# Minibinder variants against a bacterial CYTH domain-containing protein

Target sequence: MGLEIERRFLVTDDGWTSHAGPPQPLRQGYLASSAEGITVRMRLRGEDQAWLTLKASADPSGIARHEFEYGIPVSDAEDLWRLAPHRLEKIRYALDLPGGEWVVDCFAEANAPLVLAEVELTRADDALEIPAWCGREVTGQARWSNAVLASDPLQSWGAEERQLWGFR

Starting binder, 85 residues: SRPDKDSDNGGGITPNKSQPPTPEITRPLIAYAANTIKILEAKIKKLKEAGDNAAEFIRALEFFRLLRRIALRALREELAREAAQ

Structure prediction before any mutation:
Amino acid sequence: MGLEIERRFLVTDDGWTSHAGPPQPLRQGYLASSAEGITVRMRLRGEDQAWLTLKASADPSGIARHEFEYGIPVSDAEDLWRLAPHRLEKIRYALDLPGGEWVVDCFAEANAPLVLAEVELTRADDALEIPAWCGREVTGQARWSNAVLASDPLQSWGAEERQLWGFR
Amino acid sequence: SRPDKDSDNGGGITPNKSQPPTPEITRPLIAYAANTIKILEAKIKKLKEAGDNAAEFIRALEFFRLLRRIALRALREELAREAAQ
């Protein structure tokens, strides 16, 4: 089965840090969605790895999306980053925890101090022990997608929306 | 290490995204960039003739020119892969 199964949580304290591997700085630039349904993203990991990702809808309902990834030279990614209209910065930590592939993303700049946890599961029905440092589950909510966080970052939210999610 | 694992739709269950790109996907990207370049060039010309600031549009033009160049390189690699099969 060729499916990705991800669950996502707000992080409410630093209890995850004892499980964390080395920091992975990430810079991501997003082209706004086109009328043709193509979304373009670049990602730079540290200073030595870079990708361009295309997302294209495979059907009108949007249920099946095709995603394609190009490895690109770091110099091209640096240029895309400087020119991107919507940008996002975060530090990713892989965690040594059971149940799936856990990461914690610590967002920087306009999305500070947001911290999100993600876990990739093998099966949707696998039992998963949710760590105590996880707060509200935000799985499937577009508000918390990287693309939306790049174009409408936490620091641009109105007070009512910040209060809803427990931010100042 | 994983090349690119991130959720742009907020998580949940989605199709696998490890597919290599093909000409059927890359050609529309090239066409989109080329059309956007044409629009931006015309807008910049009008702004400059009016004595208006075009800096934001010039930056966007540079972005789409770079995007088109990257996509053209990718298309050449895709076609070479297909020809080698």
């Amino acid at each position: 089965m060729g499916l990705e199964i991800e669950r996502r949580f707000l992080v409410t304290d630093d209890g995850w840090t004892s499980h964390a591997g080395p920091p992975q700085p990430l810079r991501q630039g997003y082209l706004a969605s086109s009328a043709e349904g193509i979304t373009v993203r670049m990602r730079l990991r540290g200073e030595d790895q870079a990708w361009l990702t295309l997302k294209a809808s495979a059907d009108p309902s949007g249920i099946a999306r095709h995603e394609f990834e190009y490895g690109i030279p770091v110099s091209d990614a640096e240029d895309l980053w400087r020119l991107a209209p919507h940008r996002l910065e975060k530090i990713r930590y892989a965690l040594d925890l059971p149940g799936g592939e856990w990461v914690v993303d610590c967002f920087a700049e306009a999305n500070a101090p947001l911290v999100l946890a993600e876990v990739e599961l093998t099966r949707a029905d696998d039992a998963l022990e949710i760590p105590a440092w996880c707060g509200r589950e935000v799985t499937g909510q577009a508000r918390w997608s990287n693309a939306v966080l790049a174009s409408d970052p936490l620091q641009s939210w109105g007070a009512e929306e910040r209060q809803l999610w427990g931010f100042r | 290490s994983r090349p690119d694992k991130d959720s742009d739709n907020g998580g949940g269950i989605t199709p696998n995204k490890s597919q290599p790109p093909t000409p059927e996907i890359t050609r529309p990207l090239i066409a989109y960039a080329a059309n956007t370049i044409k629009i931006l060039e015309a807008k910049i010309k009008k702004l400059k003739e009016a004595g208006d600031n075009a800096a934001e549009f010039i930056r966007a033009l540079e972005f789409f020119r770079l995007l088109r160049r990257i996509a053209l390189r990718a298309l050449r690699e895709e076609l070479a892969r297909e020809a080698a099969q």

The site has three parts. A binder loop carrying D4, D6 and D8 reaches a basic patch formed by target R41, R43, K55, K90 and R92. Binder residues 12–16 pair through their backbone with the target's N-terminal strand. Two binder helices cover a largely hydrophobic surface that includes target L31, L54, F68, Y70, L80 and L83.

All structures here are modelled, and every binding outcome is a prediction drawn from them, not a measurement. Each step mutates the reference, meaning the best design so far, and is compared with it.

## 1. G12K

With G12K in place, predicted binding stays about level. Binder G12, just before the strand, makes a backbone hydrogen bond with target E6. Lysine loses that bond and only grazes target E4, E6, T139 and G140, forming no salt bridge with either glutamate. The starting design remains the reference.

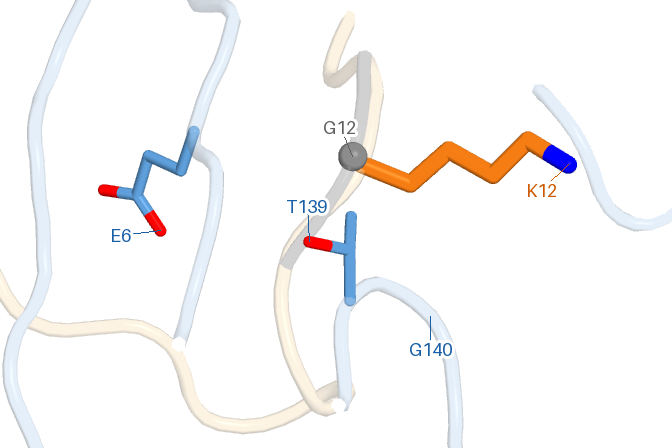
G12K, with the old residue in gray, the new one in orange and target E6, T139 and G140 in blue. Dashes in these pictures mark polar contacts in a single prediction; the text follows the consensus of the predictions, so the two can differ.

## 2. R59A and F64I

If R59A and F64I are built into the second helix, the target is expected to find the binder a looser partner. Alanine gives up most of the arginine's contact with target L83, while isoleucine still meets target L31. Farther away, binder D4 loses its salt bridge to target R43, and binder S7 its hydrogen bonds to target N146. Either mutation could be responsible, and both are dropped.

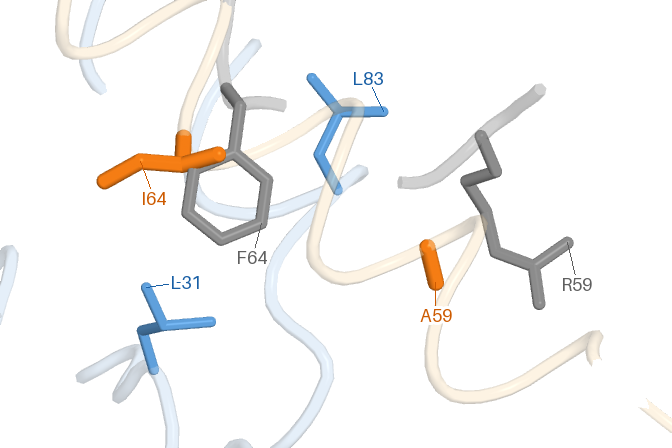
R59A and F64I beside target L31 and L83.

## 3. P15I and Q19N

The modelled interface with P15I and Q19N is likely worse than that of the reference. Beforehand, binder P15 rests against target A64 and binder Q19 against target F68. The variant cannot be placed reliably on the target, so no new contacts are available to explain the result. Neither mutation is kept.

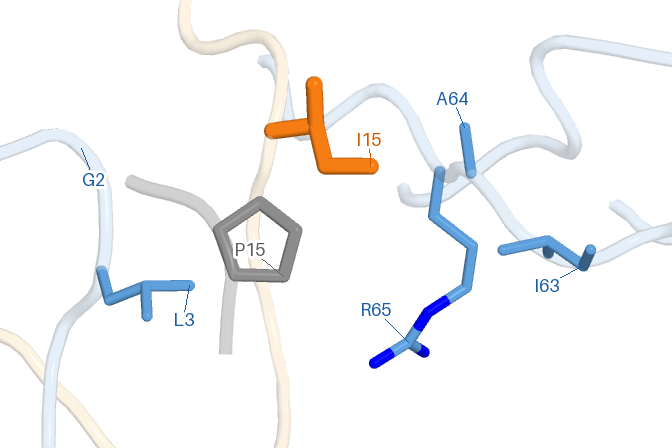
P15I with target G2, L3, I63, A64 and R65.

## 4. S1T and I25L

With S1T and I25L, computed binding hardly moves. The binder's first residue has little contact with the target in either form. In the first helix, leucine lies against target F68 as isoleucine does, suggesting that either shape serves. The reference is unchanged.

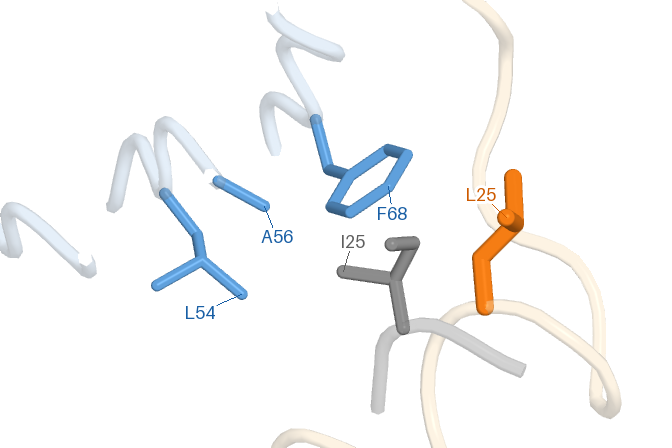
I25L near target L54, A56 and F68.

## 5. A71L

Engineering in A71L makes the binder a much tighter predicted partner. Alanine at this second-helix position has no lasting target contact, whereas leucine reaches the ring of target Y70. Binder L29 also gains contact with target F68. The longer nonpolar side chain probably fills a gap beside these aromatic residues and buries more hydrophobic surface. A71L is carried forward.

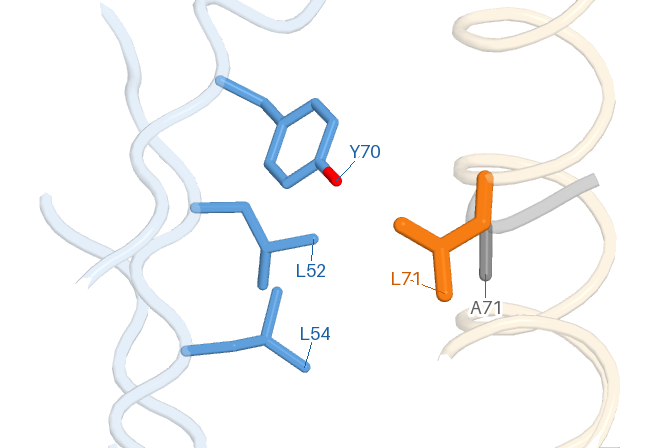
A71L with target L52, L54 and Y70.

## 6. L29I and I70M

For L29I with I70M, the computed interface is far worse than the reference's. Binder L29 spans target L54, F68 and Y70, but isoleucine retains only L54. Methionine at binder position 70 keeps target D76 and L80 and adds I72. The lost aromatic contacts are a plausible cause, although the two mutations are not tested separately. Both are discarded.

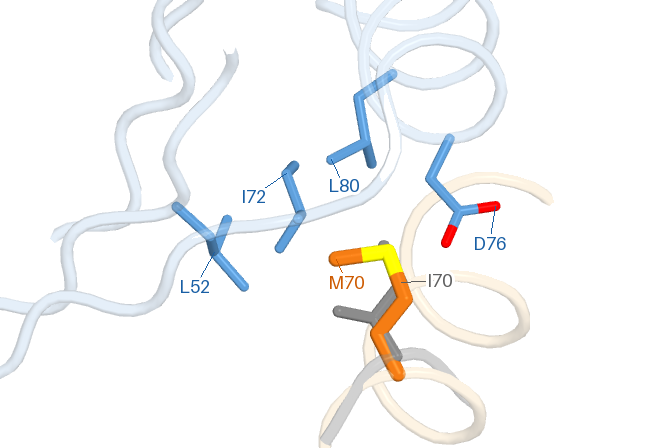
I70M among target L52, I72, D76 and L80.

## 7. P15S

With P15S in place, predicted binding falls. In the current reference the proline only brushes target M1, G2 and L3, and serine makes similarly faint contact. Some packing in the binder's acidic loop also disappears, including that of D8 against target K55. Proline may matter mainly because its ring restrains the binder's strand, and it stays.

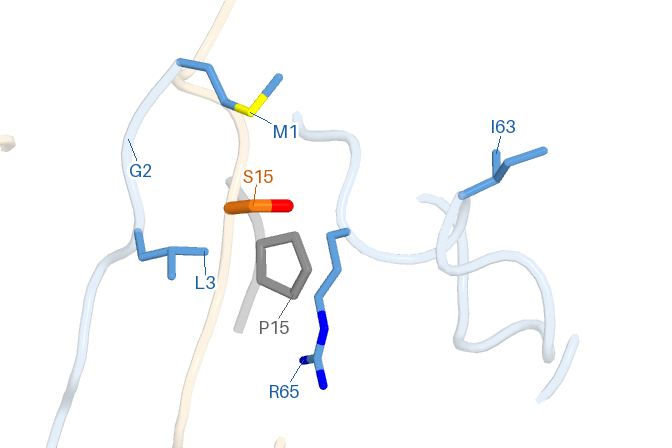
P15S near target M1, G2, L3, I63 and R65.

## 8. F63A

If F63A is introduced, the target is predicted to find the binder a tighter partner. From the second helix, phenylalanine touches target L31, V40, L80, L83 and A84, while alanine keeps just L31 and L83. Contacts alone do not explain the gain. One possibility is that the ring crowds this surface and a methyl group lets the helix settle more comfortably. F63A joins A71L in the reference.

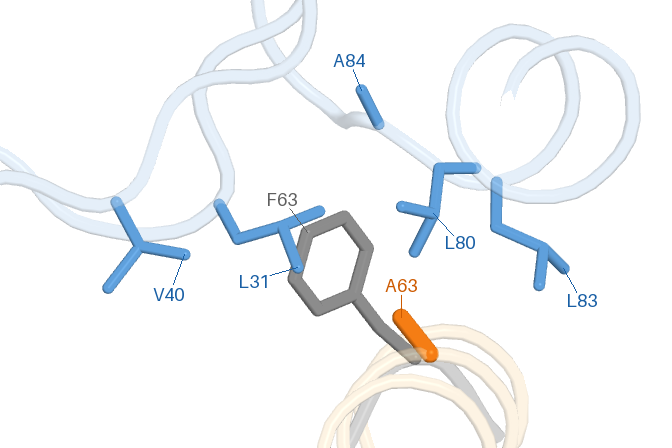
F63A facing target L31, V40, L80, L83 and A84.

## 9. R2L

The modelled interface for R2L is likely on a par with the reference. Binder R2 has no persistent target contact at this stage, and leucine only skims target E101. Little is lost or gained at this position, and the mutation is not kept.

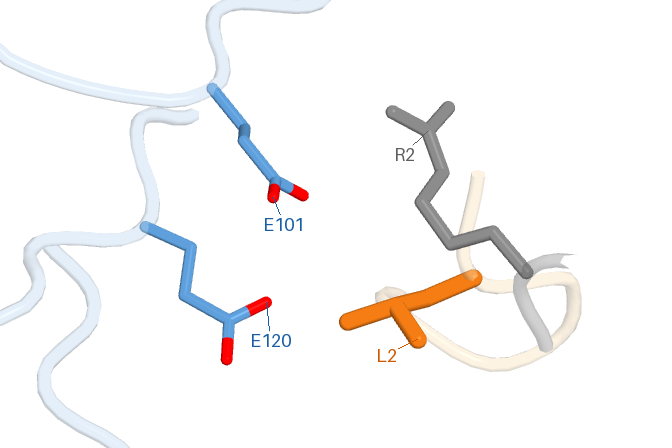
R2L with target E101 and E120.

## 10. G11H and P21M

With G11H and P21M, expected binding holds roughly steady. Histidine finds no stable partner where binder G11 had only light contacts. Methionine, in the loop before the first helix, keeps the proline's contact with target Y70 and adds F68. Binder S7 meanwhile loses its packing against target R8 and a backbone hydrogen bond to target N146, so gains and losses may cancel. The reference stands.

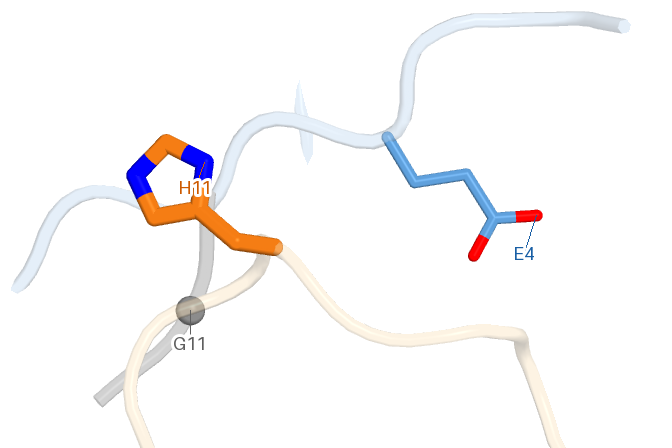
G11H near target E4, with the old binder laid onto the new pose.

## 11. L29M and L66M

Building in L29M and L66M gives the target a far looser predicted partner. Methionine at binder position 29 holds target L54 but loses F68 and Y70. At binder position 66, it keeps target D79 and L80 and adds D76. The same aromatic contacts vanish in step 6, which points to a need for leucine's shape at 29, though both steps also put a methionine in the second helix. The pair is dropped.

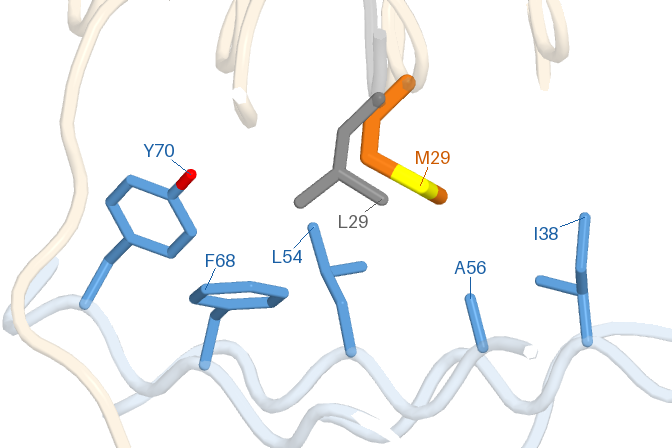
L29M among target I38, L54, A56, F68 and Y70.

## 12. E62R

For E62R, the computed interface is about equal to the reference's. Reversing this second-helix charge removes a salt bridge with target R82 but preserves packing against target L83. The salt bridge apparently contributes little, as is common where water competes for the charges. Binder E62 is retained.

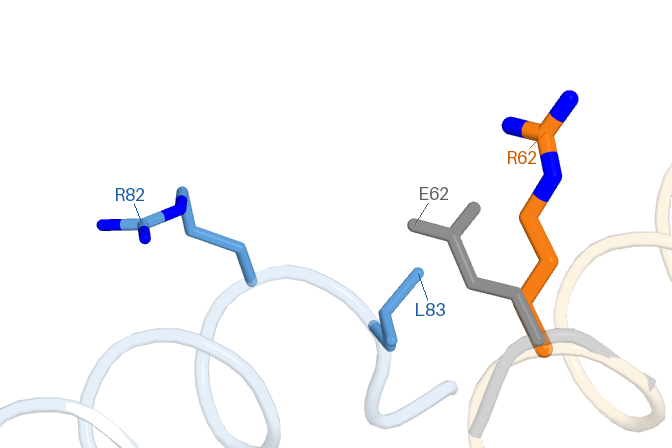
E62R beside target R82 and L83.

## 13. P3I

With P3I in place, modelled binding is essentially level. Proline lightly touches target E69, while isoleucine brings a backbone hydrogen bond to target R92. Elsewhere, binder Q19 gains contact with target F68 and binder K5 loses packing against target E120. These shifts seem to balance, and P3I is not adopted.

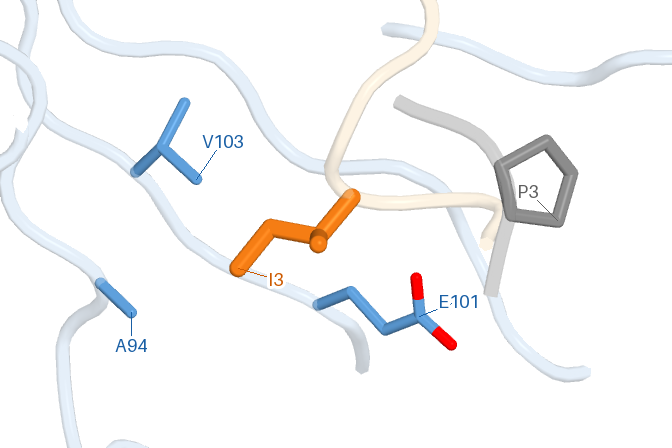
P3I with target A94, E101 and V103, the old binder overlaid on the new pose.

## 14. A63E

If A63E is engineered in, the binder is expected to be a looser partner. Glutamate touches target L31 and L83 as alanine does, but neighbouring binder F64 loses its contact with target L31. Placing a carboxylate among leucines probably costs hydration without supplying a charged partner. Alanine stays, having outranked both larger residues tried here.

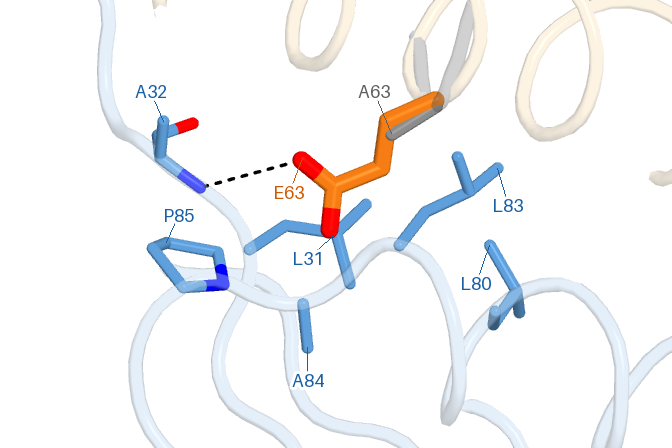
A63E facing target L31, A32, L80, L83, A84 and P85.

## 15. K17Q and I25V

The predicted interface with K17Q and I25V is likely poorer than that of the reference. Binder K17, just past the strand, lies along target M1, R65 and H66, whereas glutamine keeps only M1. The smaller valine still reaches target F68. Binder K5 also loses its salt bridge with target E4. Reduced packing at either mutated position could contribute, and neither change is kept.

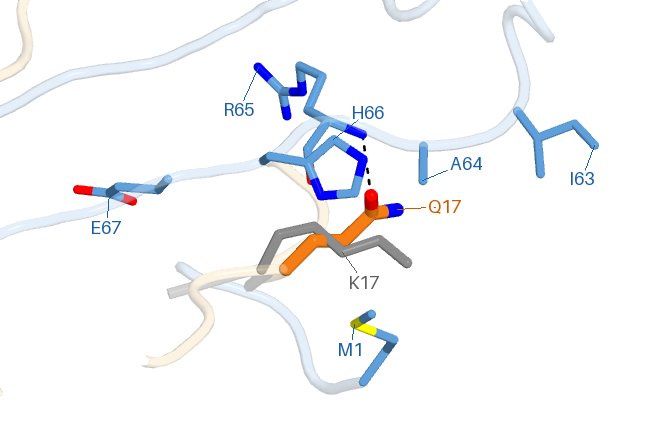
K17Q with target M1 and I63 through E67.

## 16. R2K and K17L

With R2K and K17L in place, predicted binding rises. Neither arginine nor lysine at binder position 2 holds a lasting contact. Leucine at 17 keeps target M1, R65 and H66 and adds A64, while removing a positive charge near target R65. That makes K17L the likelier contributor, although it is not tested alone. Both mutations are carried forward.

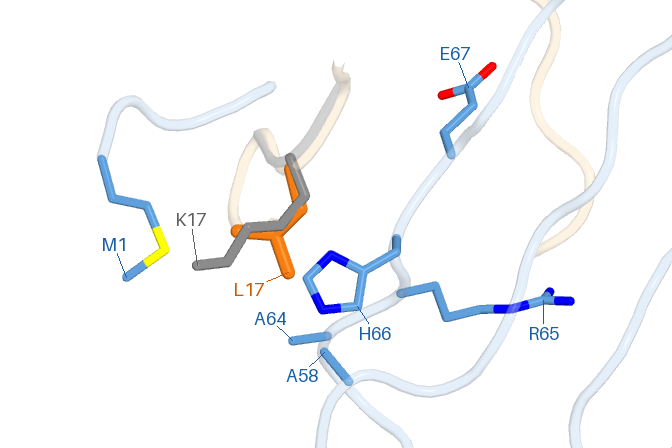
K17L with target M1, A58 and A64 through E67.

## The resulting design

The best design carries R2K, K17L, F63A and A71L, and its predicted binding is far better than that of the starting binder.

Final sequence: SKPDKDSDNGGGITPNLSQPPTPEITRPLIAYAANTIKILEAKIKKLKEAGDNAAEFIRALEAFRLLRRILLRALREELAREAAQ

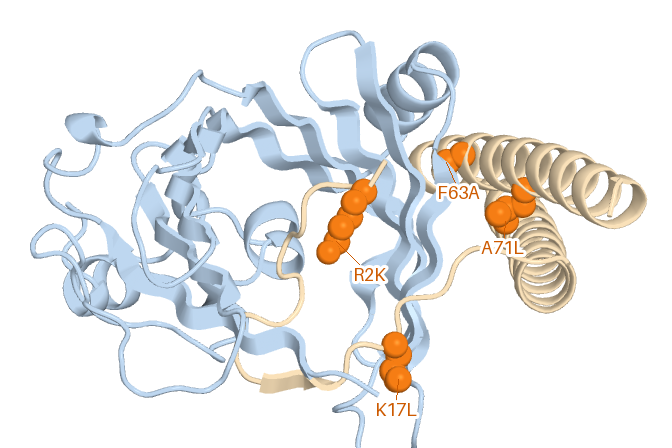
The final complex, with the target in pale blue, the binder in pale orange and the side chains that differ from the start as orange spheres.

## What the target wants from a binder

The predictions favor designs that keep binder D4, D6 and D8 against the target's basic patch, along with the backbone pairing of binder residues 12–16. The aspartates are never mutated, so their role is inferred from contacts. Proline is preferred at binder position 15, and leucine appears to suit 17.

On the binder's helices, the predictions favor leucine at 71 against target Y70, and probably leucine at 29 across target L54, F68 and Y70. Binder position 63 does best with a small nonpolar side chain, while binder F64, L66, L67 and I70 complete the hydrophobic face. Changes at the binder's first three residues, or at 62, appear to matter little.

The changes to avoid in the binder are bulk or negative charge at 63, loss of the proline at 15 and, on the evidence of paired mutations, any replacement at 29 that gives up the target's aromatic rings.